Nanobody mutations at a cysteine-centred surface of RhaR

A cysteine on a helix of RhaR, a transcriptional activator from Enterobacteriaceae, lies amid the surface covered by the starting nanobody, with residues from all three of its complementarity-determining regions (CDRs) against it. Every complex described here is a model, and every binding outcome is a prediction drawn from those models rather than a measurement.

Target sequence: MDKLITALANSLECPFALDAFCQQEQCSERVLRQQFRAQTGMTINQYLRQVRICHAQYLLQHSPLMISEISMQCGFEDSNYFSVVFTRETGMTPSQWRHLSNQSD

Starting nanobody: QVQLVESGGGLAQAGGSLRLSCAASGRTLSIFSTAWFRQPPGKEREFVAAGQWIPDITYYADSVKGRFTISRDNAKNTVYLQMNSLKPEDTAVYYCAANSRPLGFRAERYDYWGQGTQVTVSS

The predicted pose of the binder on its target:
Amino acid sequence: MDKLITALANSLECPFALDAFCQQEQCSERVLRQQFRAQTGMTINQYLRQVRICHAQYLLQHSPLMISEISMQCGFEDSNYFSVVFTRETGMTPSQWRHLSNQSD
Amino acid sequence: QVQLVESGGGLAQAGGSLRLSCAASGRTLSIFSTAWFRQPPGKEREFVAAGQWIPDITYYADSVKGRFTISRDNAKNTVYLQMNSLKPEDTAVYYCAANSRPLGFRAERYDYWGQGTQVTVSS
């Protein structure tokens, strides 16, 4: 489980290949998904989305990158979809987050 | 499925310091962000500080910036609020809150709450 959490946290630039992870760790994909949901309260896909939005928050706060570039770096192919997901998960738009998080420098 | 317990509150003099602790137990792997809110006497609860750790992001209300620091002990599932240069205006019940979502500033987005700890700052 800790290996999976670490792998998900570092998977910004590539799609996460759960089947490859399970082959390497010699574990059942079905069992791993069940255990992950029991321990985190989320599916693996939900967790990965949360991690990617958290990284987007960091980039919005600490860089002047355009929102479209941030969406791409966080693994979203479509910046409109990124904005919808970001707003749903954080309660504010990417632009609103950048404004609020940067008001203090 | 997550329990939060605050500690470290009490009485302080203006200009003094206190450190609040928020210990988490239960399904702690579900926690993405932790925040501190406070409720001054006769006022609405207000945001104080928040942090998340994947990646590390912290954010502070303007009224506490430079005086308060949020931090985490990775091994103990405990989040701290170091409060320096305390003012009488900091008098409030302080609440720890946690969420399985990315960091936000609004209380309604936090799923888990502690019982609160009283901080009183006298002149």

Numbering runs sequentially along each chain and follows no antibody scheme. All mutations are in the nanobody. Each variant is built on and compared with the reference, the best design so far.

1. L29T/P102G leaves predicted binding about the same, and the starting design remains the reference. In CDR1, Leu29 only grazes the target, while threonine rests on target Ile5. In CDR3, Pro102 lies against target Gln50, Ile53, Cys54, Glu89 and Thr90, and glycine gives up most of that contact. Either the proline is dispensable or the two mutations offset each other.

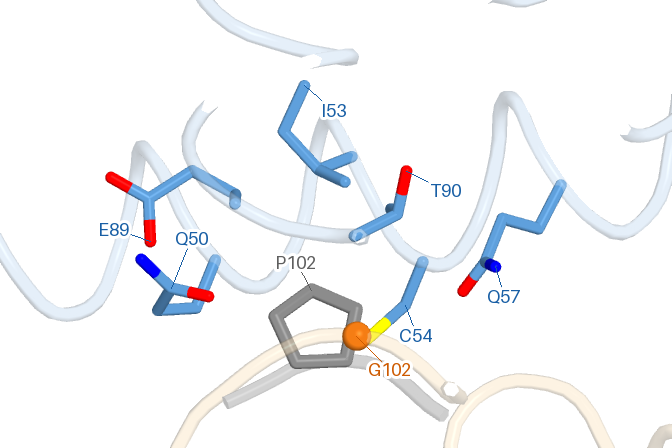
P102G beside target Ile53, Cys54 and Thr90, with the old side chain in gray, the new residue in orange and target residues in blue. Here and below, any dashes link polar atoms that lie close in one sampled model; a bond that most other predictions lack is treated as absent in the text.

2. P55T/G104S outperforms the reference in silico and replaces it. In CDR2, Thr55 keeps the proline's contacts with target His55 and Tyr58 and adds a hydrogen bond to the Cys54 backbone. In CDR3, Ser104 bonds to the backbone of target Thr90, which glycine scarcely reached, and nearby binder Arg106 gains a bond to target Gly91. Small polar residues plausibly suit these accessible backbone groups, though neither mutation can be credited alone.

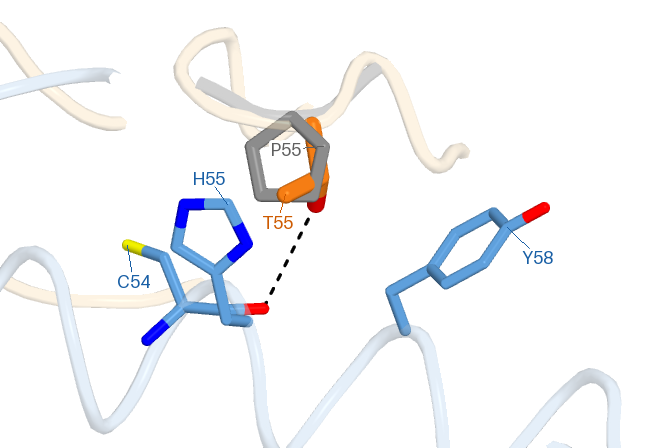
P55T with target Cys54, His55 and Tyr58.

3. R27Y/I54D has a strongly negative predicted effect and is dropped. In the reference, CDR1 Arg27 hydrogen-bonds to the backbone of target Ala38 and lies along Gln39, Thr40 and Gly41, while CDR2 Ile54 covers target Val51 and Cys54. The variant cannot be placed reliably on the target. Losing the arginine or putting a charge against a nonpolar patch could each be responsible.

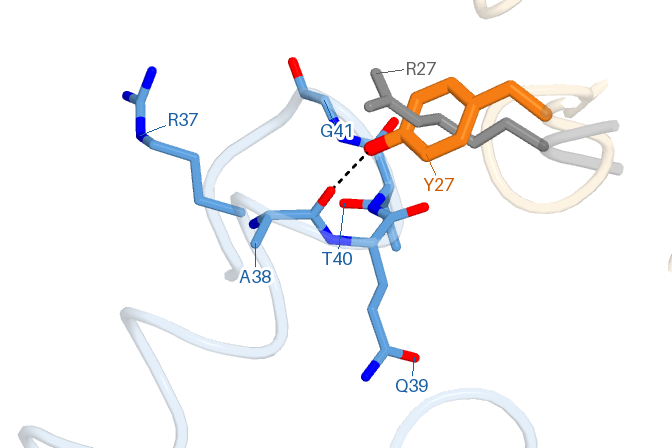
R27Y near target Ala38, Gln39, Thr40 and Gly41.

4. R27V makes binding far less likely, by the model, and is not kept. Again no dependable binding mode emerges, this time from changing Arg27 alone. Arginine probably caps the end of the target helix at Ala38, where backbone carbonyls are free to accept hydrogen bonds. Valine has neither the reach nor the donor groups for this.

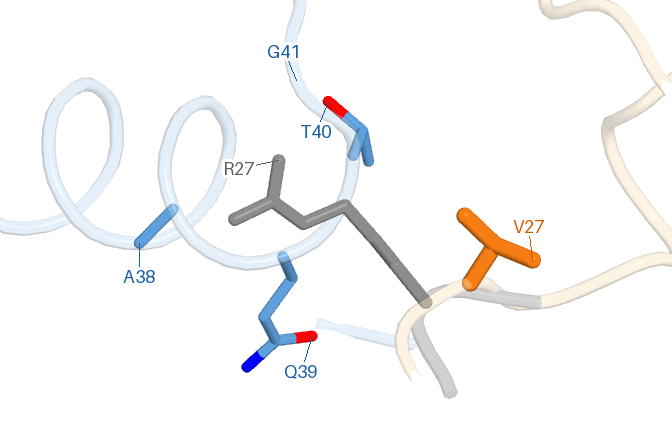
R27V near target Ala38, Gln39, Thr40 and Gly41.

5. S100D is essentially neutral in silico, so the reference stands. Ser100 in CDR3 makes only glancing contact with target Met42 and Gln50. Aspartate settles against Met42, as does binder Phe32, but gains no polar partner on the target, which may be why the closer fit brings no benefit.

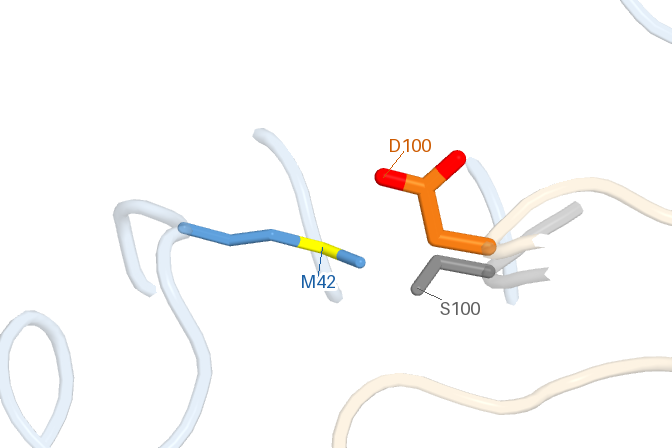
S100D beside target Met42.

6. F105G/R106P underperforms heavily in silico and is set aside. In the reference, CDR3 Phe105 sits on a hydrophobic patch formed by target Met92, Trp97 and Leu100, and Arg106 bonds to the Gly91 backbone. The variant's placement is too uncertain to read contacts from. It lacks both the aromatic ring and the arginine, and glycine followed by proline may also reshape the loop.

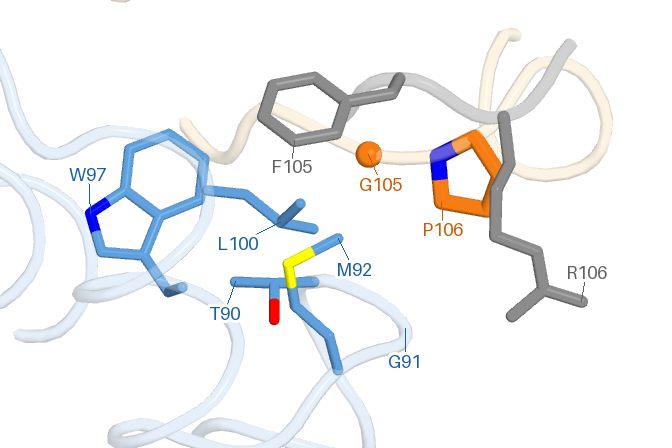
F105G/R106P laid onto the reference pose, with target Gly91, Met92, Trp97 and Leu100.

7. For F32H the predicted effect is negative, and phenylalanine stays. This CDR1 ring contacts target Tyr47, Gln50 and Val51. Histidine retains Tyr47 and Gln50 but loses Val51, suggesting that a more polar ring fits poorly against this largely nonpolar helix face.

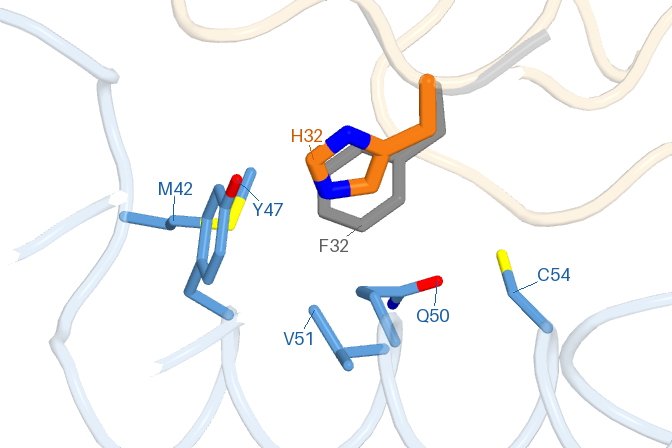
F32H with target Tyr47, Gln50 and Val51.

8. R109Y is more likely to bind, by the model, and becomes the reference. Arg109 in CDR3 hydrogen-bonds to the backbone of target Arg88 and Glu89 and touches Thr90 and Gly91. Tyrosine keeps the Arg88 bond and lies across Glu89, Thr90 and Gly91. A rigid, flat ring may cover this turn better than a flexible charged chain, even without the bond to Glu89.

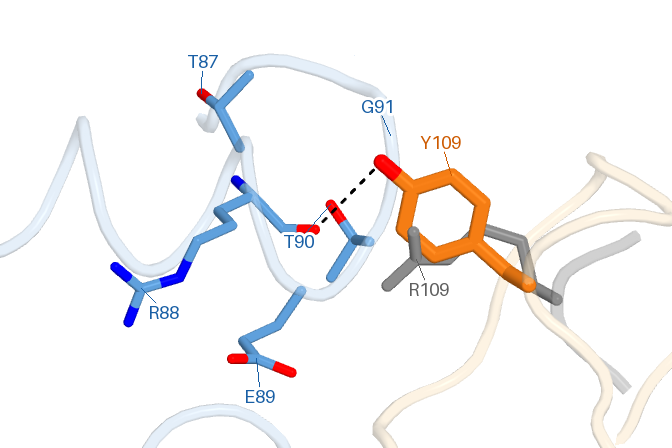
R109Y with target Arg88, Glu89, Thr90 and Gly91.

9. With S104K the predicted effect is sharply negative, and the serine is retained. Lysine exchanges the hydrogen bond to the target Thr90 backbone for one to the Glu89 backbone. Binder Tyr109 loses its Arg88 bond and its contact with Glu89, and Pro102 leaves target Gln57. The long side chain appears to disturb its CDR3 neighbours where serine fits among them.

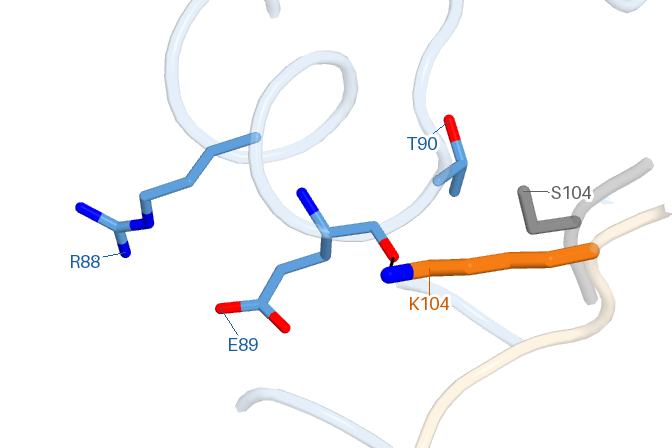
S104K with target Arg88, Glu89 and Thr90.

10. F32Y/S100T falls far below the reference in silico and is discarded. Tyr32, like histidine before it, keeps target Tyr47 and Gln50 but loses Val51. Thr100 touches target Met42, as serine does in the current reference. Since position 100 tolerated aspartate, the added hydroxyl at 32 is the likelier cause, although threonine's branching could contribute. These modest contact changes do not fully explain so large a drop.

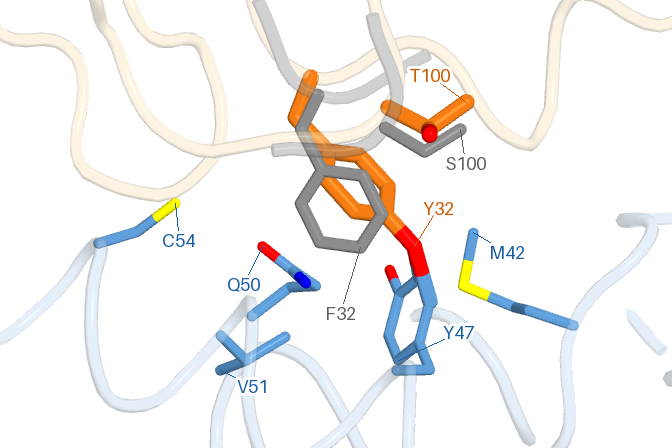
F32Y/S100T with target Met42, Tyr47, Gln50 and Val51.

11. Y59F/Y109R is less likely to bind, by the model, and the reference is unchanged. In CDR2, Tyr59 contacts target Leu100 and Ser101, whereas phenylalanine reaches only Leu100. Arg109 recovers its backbone bonds to target Arg88 and Glu89 but lacks the tyrosine's packing across the turn. Reversing the gain of variant 8 could account for the result, so the value of the Tyr59 hydroxyl is unresolved.

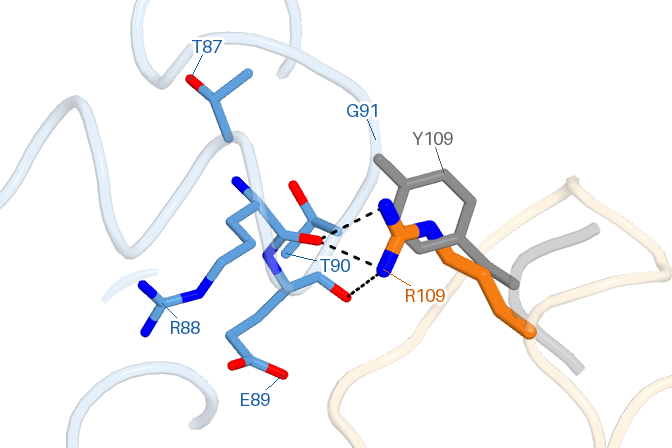
Y109R with target Arg88, Glu89, Thr90 and Gly91.

12. Q52I/Y59Q underperforms in silico and is not carried forward. Isoleucine at CDR2 position 52 still touches target Cys54 but cannot make the glutamine's hydrogen bond to its backbone, and binder Thr55 loses its bond there too. Gln59 bonds to target Gln61 and keeps Ser101, while giving up Leu100. The new bond seemingly fails to repay the losses around the cysteine and the leucine, but the two mutations cannot be separated.

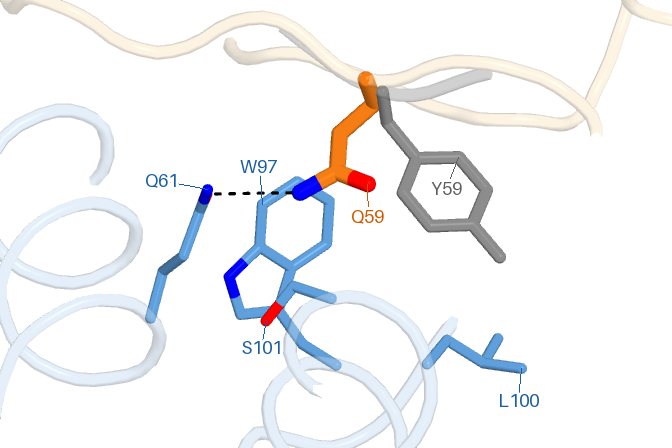
Y59Q with target Gln61, Leu100 and Ser101.

13. T55S produces no appreciable predicted change, and the reference keeps threonine. Serine makes the same hydrogen bond to the target Cys54 backbone and the same contacts with His55 and Tyr58. The threonine methyl group therefore seems to add little.

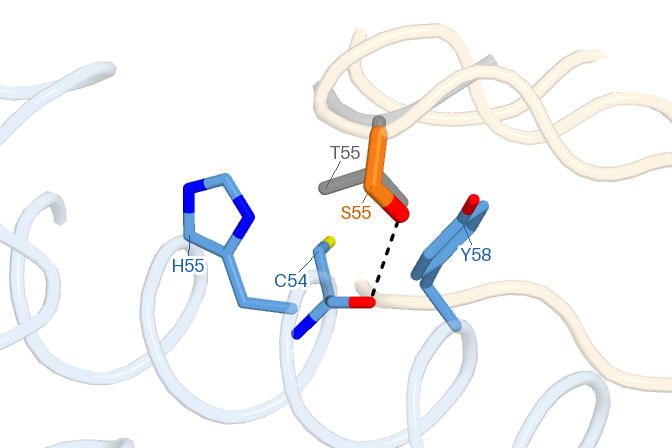
T55S with target Cys54, His55 and Tyr58.

14. L103R is much less likely to bind, by the model, and is rejected. Leu103 in CDR3 rests its side chain on target Trp97 and hydrogen-bonds to Gln57 through its backbone. Arginine hardly engages either, and binder Gln52 and Thr55 both lose their bonds to Cys54. A salt bridge appears between binder Arg101 and target Glu89 without rescuing the variant. A long, charged residue at this hydrophobic spot probably unsettles CDR2 as well as CDR3.

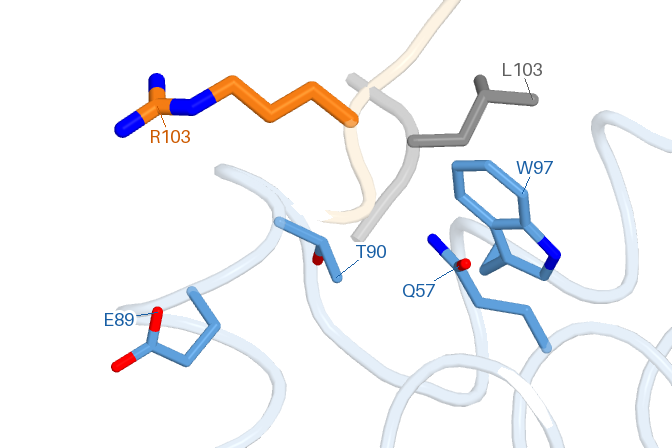
L103R with target Gln57, Glu89, Thr90 and Trp97.

15. The predicted effect of P102H is negative, so proline remains. Histidine keeps target Ile53 and Thr90 and gains a hydrogen bond to the Glu89 backbone, but it leaves Cys54 and Gln57, and binder Ser104 loses its bond to Thr90. Given that glycine was tolerated alongside L29T, excess bulk is a more plausible cause than a strict need for proline.

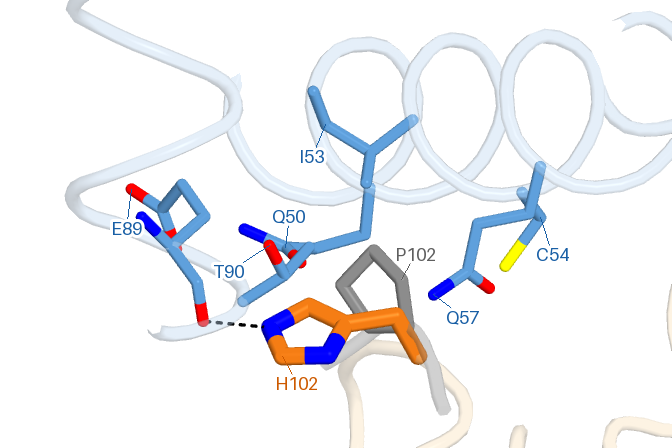
P102H with target Ile53, Cys54, Gln57, Glu89 and Thr90.

16. R101G has a positive predicted effect and is adopted as the reference. Arg101 in CDR3 only brushes target Gln50 and Glu89, and glycine is similarly remote from Gln50 and Cys54. Neighbouring Pro102 trades contact with Cys54 for Glu89. The contacts do not explain the gain; shedding a little-used charged side chain or freeing the loop backbone may help.

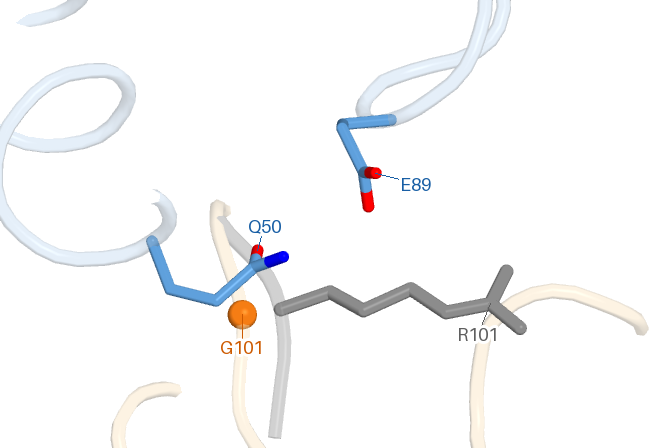
R101G near target Gln50 and Glu89.

The best design overall is variant 16, which carries P55T/R101G/G104S/R109Y. It far outperforms the starting nanobody in silico, although confidence in its modelled interface is only moderate.

Final nanobody: QVQLVESGGGLAQAGGSLRLSCAASGRTLSIFSTAWFRQPPGKEREFVAAGQWITDITYYADSVKGRFTISRDNAKNTVYLQMNSLKPEDTAVYYCAANSGPLSFRAEYYDYWGQGTQVTVSS

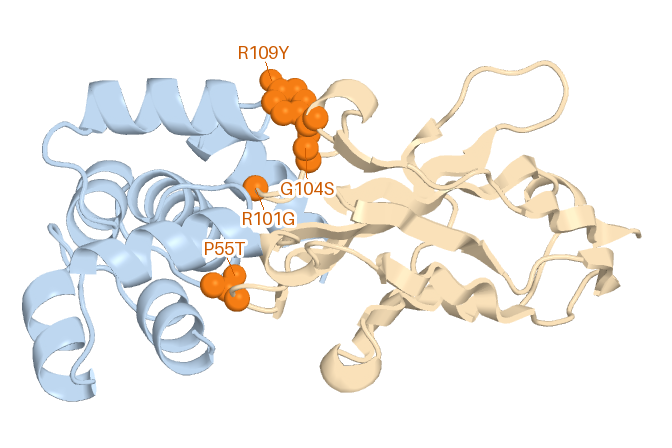
The final complex, with the target in pale blue, the nanobody in pale orange and side chains that differ from the start as orange spheres.

On this surface of RhaR, the predictions favor nonpolar side chains on the hydrophobic patches and well-fitted hydrogen bonds to the target backbone. In CDR1, they favor Arg27 at the helix end by target Ala38 and Phe32 against Tyr47 and Val51. In CDR3, they favor Leu103 on target Trp97, the small Ser104 bonded to Thr90, Tyr109 across the turn from Arg88 to Gly91, and glycine over arginine at 101. Threonine and serine serve equally at binder position 55, beside target Cys54. Support for keeping binder Gln52, Ile54, Tyr59, Phe105 and Arg106 comes only from paired mutations.

The models argue against replacing Arg27 with a short nonpolar residue, placing polar rings at 32, adding bulk at 102, or putting long, charged side chains at 103 and 104. A new hydrogen bond or salt bridge brings no predicted gain in the variants where neighbouring contacts are lost to make it.